The binder covered a patch on a Holosalinivirus single-strand binding protein where a helix lay beside a strand, presenting hydrophobic side chains bordered by charged ones. It also touched the target's long, loop-like C-terminal tail. Nothing here was made or tested, and all structures and binding effects are predictions.

Target sequence: MGSLNKAQIIGNLGEDPQLRQTGGGDSVCNMSVATNESYTRDDGTEVQNTEWHDVVAWGRLGEICTEYLSKGSSLYVEGKIVTNKYTDSDGIERYSTEIKAQEVTFLGGNDSGAPRGDGAPTSQSASAGGGGPDDGRKPGEDFEPDDELPF

The starting design was a 71-residue minibinder with three helices: SSFYLEERKRRALKALERILEEFAERRKDEEDYRDFKLAINIFMFKVRTADNEEEFERVAEELMEFLRRNR

A model of the two together, with the target as the first chain:
């Protein structure tokens, strides 16, 4: 018997991504993604339901998310559902369910435009040093500056 | 947007598409491609939605720094 563990969501970040480092030096990015659903009752009343998803992105994926995404960013997330057990400060065992991202696709920034006050990615909390190098396979090594400045 | 801004955007988008294609052809690790693709797609969106030359120039500077770090 096979099994499948896959979660797919499209939603918006409720806050800027938060990056941390593990004791082993791995980057971990935490994101809170809202998904909204609505339906109209027979009397014409619109009902909206918001579900919040904890999304975790590891390594370079997490570093890119942290550096370039911000509150309000629209994204598609694909990953697996992971439930962690931990003991809280009162000694009580708790469970935390999250989506461990395997793919993140950016779908748009804050579409409400300038009125939200942070349409630029300046609200990112990303560490610039967290974009660790690949082992020499980056295509940037072949770029000619004049060819890459169409600005 | 002015005529010159839209032409700069068009050239930038074409350059970004080429950069992503070249990276895809050279990739040996699907996670590296996934991560690079995410970043490039974010920059393409920022280029498309820049409302003026000042915003476009800020995006361009951030993009060039990203490309330098990911050589």
């Amino acid at each position: 018997m096979g099994s499948l563990n896959k979660a797919q969501i499209i939603g918006n970040l409720g806050e800027d991504p938060q990056l941390r480092q593990t004791g082993g030096g791995d980057s971990v990015c935490n994101m809170s993604v809202a998904t909204n659903e609505s339906y109209t009752r027979d009397d014409g009343t619109e009902v909206q339901n918001t579900e919040w998803h904890d999304v975790v992105a590891w390594g370079r994926l997490g570093e890119i998310c942290t550096e370039y995404l911000s509150k309000g960013s629209s994204l598609y997330v694909e990953g697996k559902i992971v439930t962690n057990k931990y003991t809280d400060s009162d000694g009580i065992e708790r469970y935390s369910t999250e989506i461990k991202a395997q793919e993140v696709t950016f779908l748009g920034g804050n579409d409400s435009g300038a009125p939200r006050g942070d349409g630029a990615p300046t609200s990112q909390s990303a560490s610039a040093g967290g974009g660790g190098p690949d082992d020499g396979r980056k295509p940037g090594e072949d770029f000619e500056p004049d060819d890459e400045l169409p600005f | 947007s002015s005529f010159y801004l839209e032409e700069r955007k068009r050239r930038a988008l074409k350059a970004l598409e080429r950069i992503l294609e070249e990276f895809a052809e050279r990739r040996k690790d699907e996670e590296d491609y996934r991560d690079f693709k995410l970043a490039i797609n974010i920059f393409m969106f920022k280029v498309r939605t820049a409302d003026n030359e000042e915003e476009f120039e800020r995006v361009a500077e951030e993009l060039m720094e990203f490309l330098r770090r990911n050589r």

Its second helix ran across the patch, setting L38, A39, I42, F43 and F45 against a surface formed by target I64, Y68, L69, V104 to F106, G108 and G109. Binder R34 and D35 sat at one end, by target L61. The third helix also met target Y68 and, together with the first, touched F143, L149 and F151 in the target's tail. Each design was built from the current lead and compared with it, beginning with this one.

The first design changed F to L at position 56, in the third helix, and was predicted to be neutral. The smaller leucine still lay against target F151, while the pose adjusted to bring binder V47, L63 and M64 onto the tail. An aromatic ring seemed dispensable here, but the starting design remained the current lead.

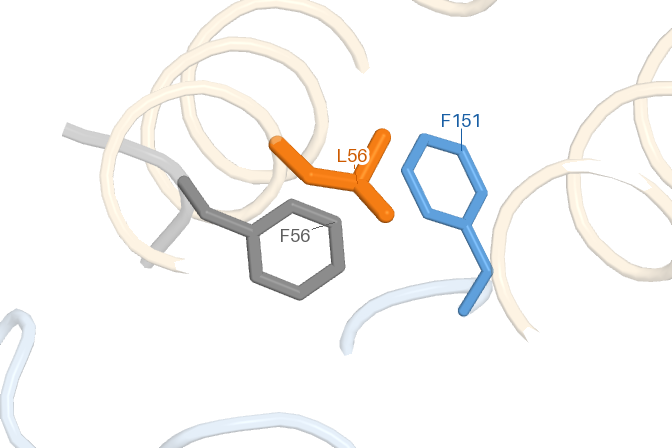
F to L at position 56 beside target F151, with the old side chain gray, the new one orange and target residues blue. Only one of the repeated predictions is pictured each time, with dashes for its possible hydrogen bonds; the discussion ignores those that don't recur across predictions.

The next design combined A to Q at position 15 with I to K at position 42. Predicted affinity was far lower, no reliable pose emerged, and both mutations were dropped. Binder A15 had only grazed target P150, whereas I42 had nestled against target Y68, L69 and F106. Burying a charge among such residues is usually costly, making lysine the likelier culprit, though it was never tried alone.

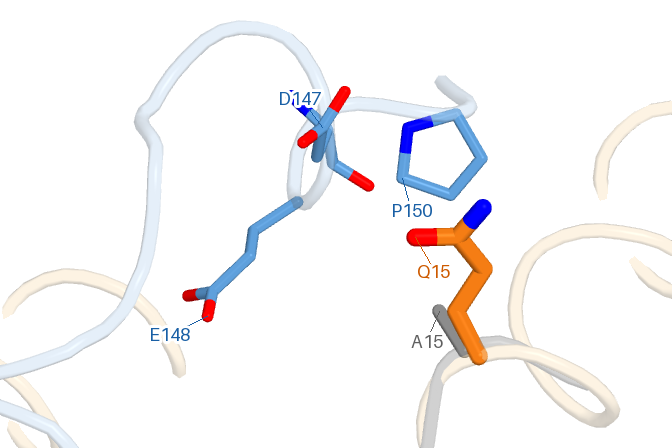
A to Q at position 15, with target D147, E148 and P150.

Changing E to M at position 62, in the third helix, was predicted to be beneficial, and this design became the current lead. The glutamate had rested on target Y68, yet in the shifted pose the methionine had no consistent partner. Removing a charge beside an aromatic patch may have helped, but the contacts did not explain the gain.

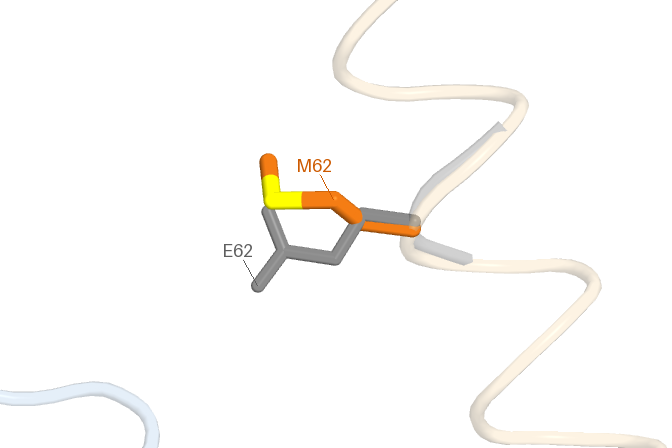
E to M at position 62, with no target residue near enough to draw.

F to Y at position 45, in the second helix, gave a predicted gain. The phenylalanine had lain against target F106 and G108. Tyrosine kept that packing, extended it to target G109 and hydrogen-bonded to that residue's backbone. Glycines leave the backbone exposed, which probably suited a flat ring tipped with a hydroxyl. The mutation was carried forward.

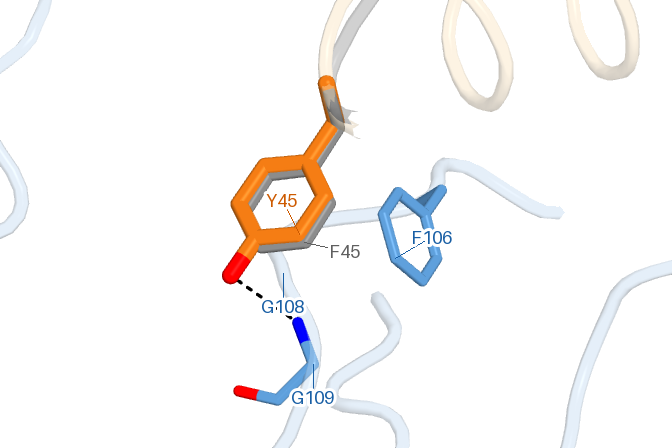
F to Y at position 45, with target F106, G108 and G109.

With K to Q at position 46, predicted affinity was lower. The lysine had merely brushed target Y68, and the glutamine made no lasting contact. So faint an interaction hardly explained the loss, although the target's many acidic residues might have favored a positive charge. The lysine stayed.

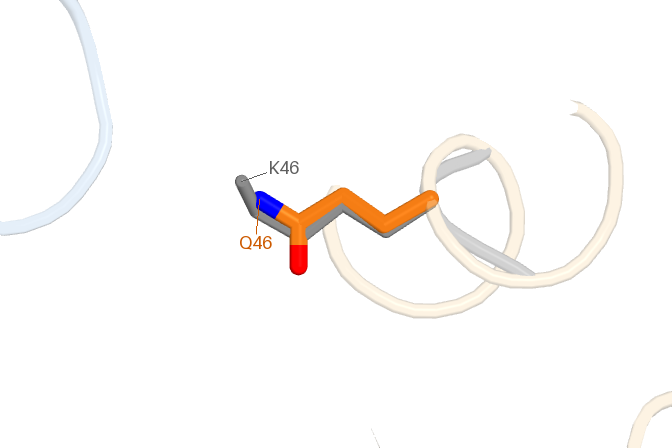
K to Q at position 46, with no target residue within drawing range.

R to V at position 48 was predicted to be deleterious and was not kept. Neither side chain consistently touched the target, so the contacts offered no explanation. Valine is a poorer helix former than arginine, and it may have unsettled the second helix, which carried much of the interface.

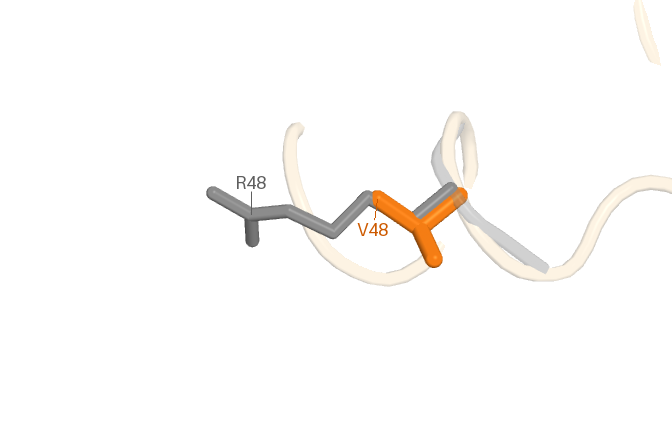
R to V at position 48, with no target residue close enough to show.

Another design joined R to K at position 18, R to H at position 34, A to L at position 39 and Y to F at position 45. The result was a large predicted loss. Binder position 18 remained clear of the target. Histidine kept arginine's contact with target E103 but lost L61 and the hydrogen bond to the Q102 backbone. The bulkier leucine reached target Y68 as well as I64, while binder I42 lost target L69. Phenylalanine gave up target G109, undoing the earlier gain. That reversal probably contributed, but the rest could not be apportioned, and the current lead stood.

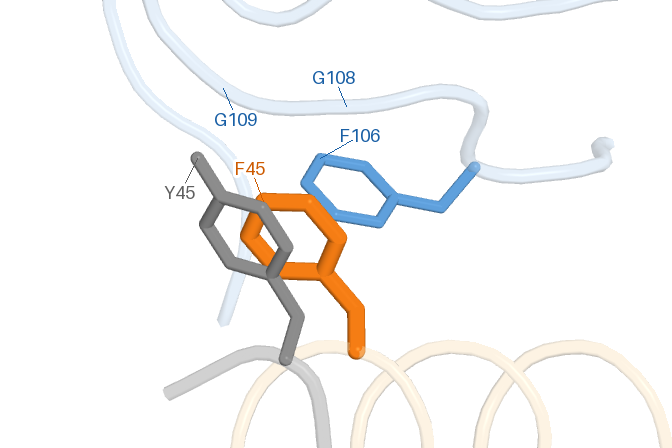
Y to F at position 45, with target F106, G108 and G109.

R to Y at position 34, D to E at position 35, A to G at position 39 and F to L at position 66 were together predicted to be strongly deleterious. The design had no dependable pose and was discarded. The replaced residues had spanned target R60, L61, I64, Y68, Q102 and E103, so much of the patch was disturbed at once. Glycine may also have loosened the binder's helix.

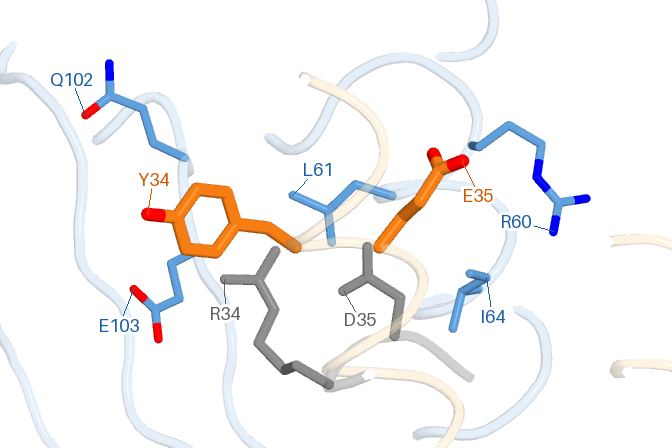
R to Y at position 34 and D to E at position 35, with target R60, L61, I64, Q102 and E103.

Pairing D to N at position 35 with T to K at position 49 left predicted affinity about the same. Asparagine kept the aspartate's contact with target L61 but not R60. Lysine formed a salt bridge with target D111, where threonine had made no regular contact. Exposed salt bridges often add little because water competes for both charges, or the two mutations may have offset each other. The current lead was unchanged.

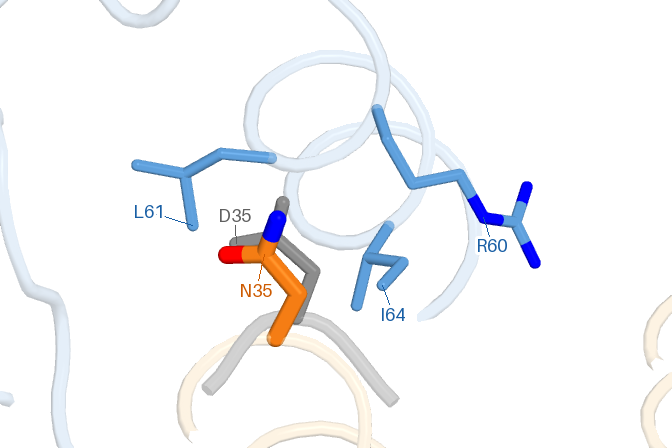
D to N at position 35, with target R60, L61 and I64.

M to S at position 64, in the third helix, was predicted to be neutral and was not adopted. In the current lead, methionine only skimmed target L149 and P150, and serine still skimmed L149. The long hydrophobic side chain apparently contributed little, and binder L63 leaving target F151 brought no evident penalty.

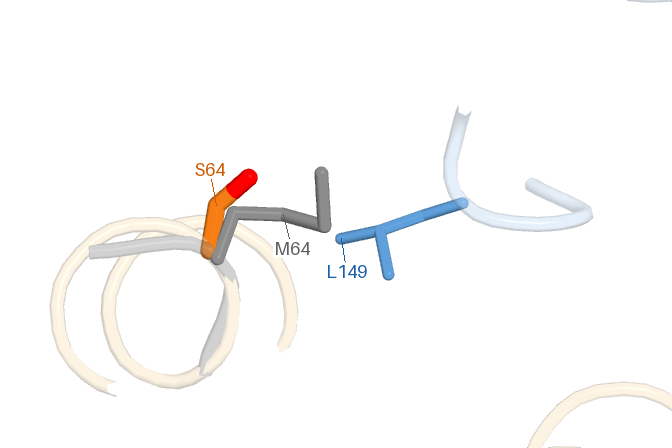
M to S at position 64, with target L149.

The following design carried Y to S at position 45, R to Y at position 48, A to I at position 60 and N to E at position 70. Its predicted affinity was lower, so it was set aside. Serine touched target F106 but could not reach G108 or G109. Binder position 48 still had no partner, and isoleucine lost alanine's faint contact with target F151. Glutamate replaced a hydrogen bond to target R60 with a salt bridge. Losing the ring at binder position 45 was a plausible cause, though not an isolated one.

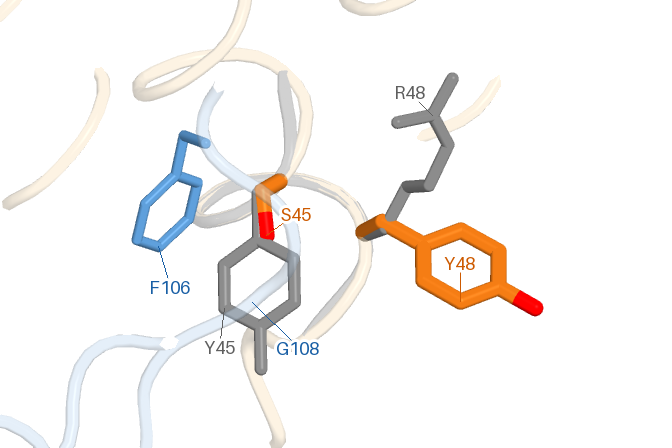
Y to S at position 45 and R to Y at position 48, with target F106 and G108.

M to R at position 64 brought no clear predicted change. Where methionine had been marginal, arginine lay against target F151 and hydrogen-bonded to its backbone. Contacts with a presumably mobile tail may repay little of the cost of holding it still. With serine and arginine both tolerated, the position looked permissive, and methionine was retained.

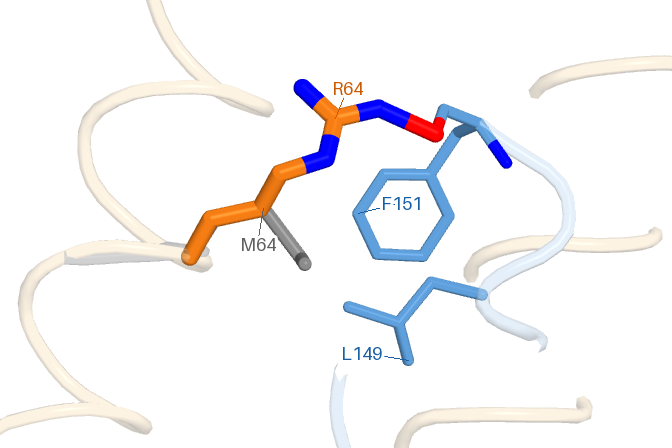
M to R at position 64, with target L149 and F151.

Y to A at position 45 produced a predicted loss. Alanine kept target F106 but surrendered the packing on G108 and G109 and the backbone hydrogen bond. Together with the phenylalanine and serine designs, this suggested that the site rewarded both the ring's reach and the hydroxyl at its tip. Tyrosine remained in the current lead.

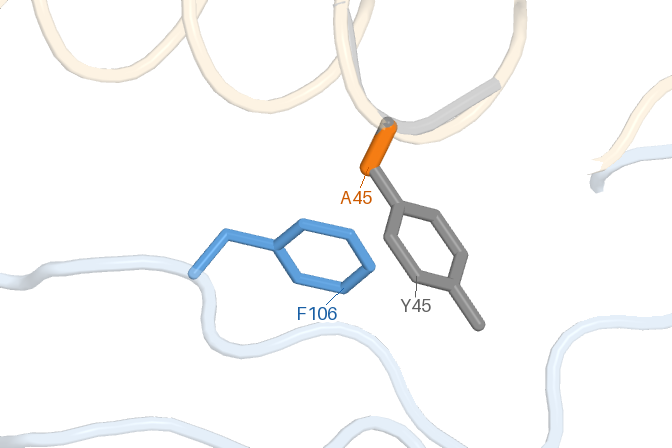
Y to A at position 45, with target F106.

One design altered the third helix with A to V at position 60, L to I at position 63, E to R at position 65 and N to D at position 70. The set was predicted to be beneficial and became the current lead. Valine settled against target F151, which alanine had only grazed, and isoleucine met target L149 where leucine had met F151. Binder position 65 had no stable partner before or after, and aspartate lost the hydrogen bond to target R60. A closer hydrophobic fit to the tail was possible, but no single mutation could be credited.

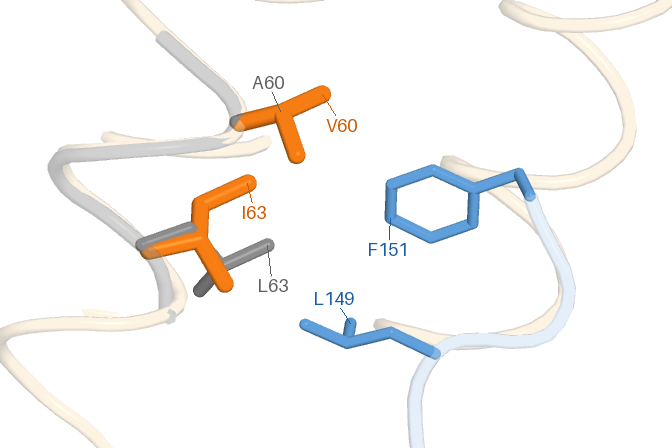
A to V at position 60 and L to I at position 63, with target L149 and F151.

For E to K at position 22, R to K at position 34, F to Y at position 43 and D to S at position 70, predicted affinity was much lower. No trustworthy pose was found, and none was kept. Binder E22 and D70 had lacked regular partners, so suspicion fell on the others. Lysine might not reproduce arginine's hydrogen bond to the target Q102 backbone, and an added hydroxyl might fit poorly where binder F43 had met target Y68.

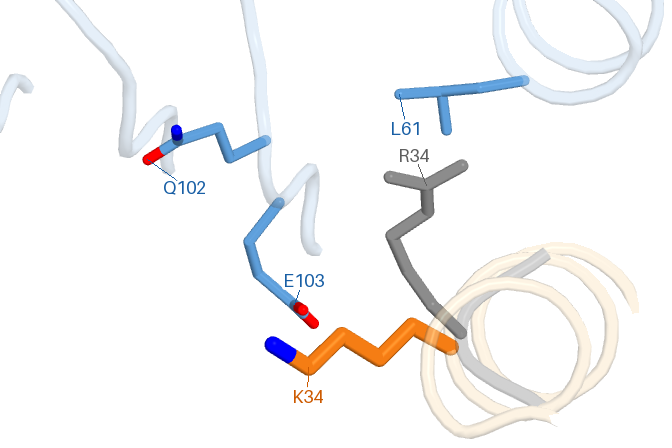
R to K at position 34, with target L61, Q102 and E103.

Combining E to L at position 7, R to E at position 34, L to I at position 38 and E to V at position 55 gave a large predicted loss. The pose could not be established, and the current lead stayed. Binder E7 and E55 had made little or no contact. The charge reversal, however, risked repelling target E103, and isoleucine's different branching could have spoiled leucine's fit against target I64, V104 and T105.

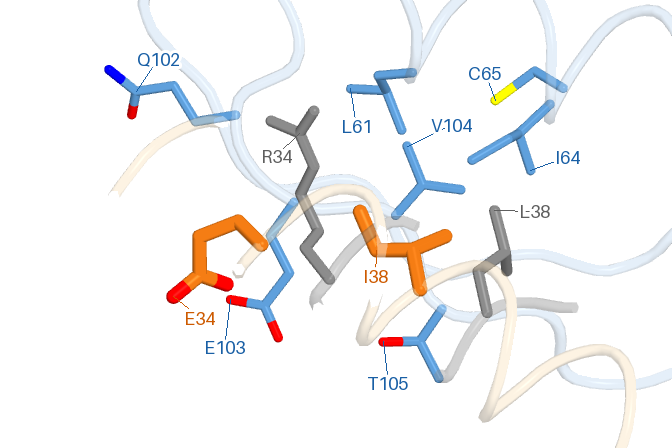
R to E at position 34 and L to I at position 38, with target L61, I64, C65 and Q102 to T105.

E to M at position 6, in the first helix, together with D to N at position 35 raised predicted affinity, and both were carried forward. Methionine reached target A128, whereas glutamate had had no settled partner. Asparagine again kept target L61 and let go of R60. Binder R34 lost target L61, binder A39 lost target I64, and binder R69 approached the like-charged target R60, so the contacts only partly explained the gain. Asparagine had earlier appeared in a neutral pair, but neither mutation was tried alone.

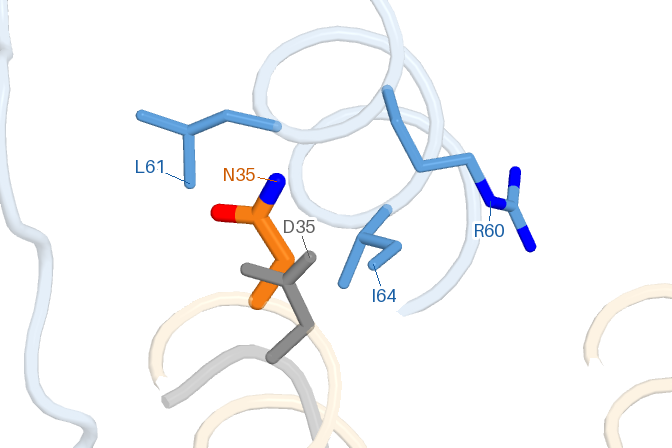
D to N at position 35, with target R60, L61 and I64.

That design was the best overall, with a confidently modelled interface and far higher predicted affinity than the start. It differed by M6, N35, Y45, V60, M62, I63, R65 and D70. In its model, binder M62 did rest on target Y68, while binder R65 and D70 formed salt bridges with target E67 and R60, respectively.

Final sequence: SSFYLMERKRRALKALERILEEFAERRKDEEDYRNFKLAINIFMYKVRTADNEEEFERVVEMIMRFLRRDR

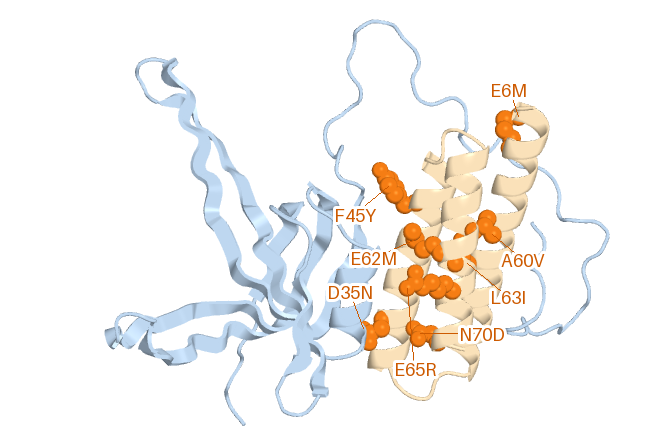
The final complex, with the target pale blue, the binder pale orange and side chains that differ from the start as orange spheres.

For this target, the predictions favored a hydrophobic center: binder L38 and I42 against target I64, Y68, L69 and V104 to F106, with binder F43, M62 and F66 around target Y68. The clearest single preferences were tyrosine at binder position 45, whose ring and hydroxyl reached the backbone at target G109, and methionine over glutamate at position 62. Arginine at binder position 34, hydrogen-bonded to the target Q102 backbone, looked worth preserving. Every design replacing it had a large predicted loss, although each carried other mutations too.

The target's tail accepted hydrophobic partners, including binder I19 at F143 and binder F56 and V60 at F151, with latitude at binder positions 56 and 64. Complementary charges lined the rim, but an added salt bridge did not guarantee a predicted gain. The predictions argued against shrinking binder Y45 or replacing K46 with glutamine or R48 with valine and, less directly, against putting a charge at position 42 in the hydrophobic center.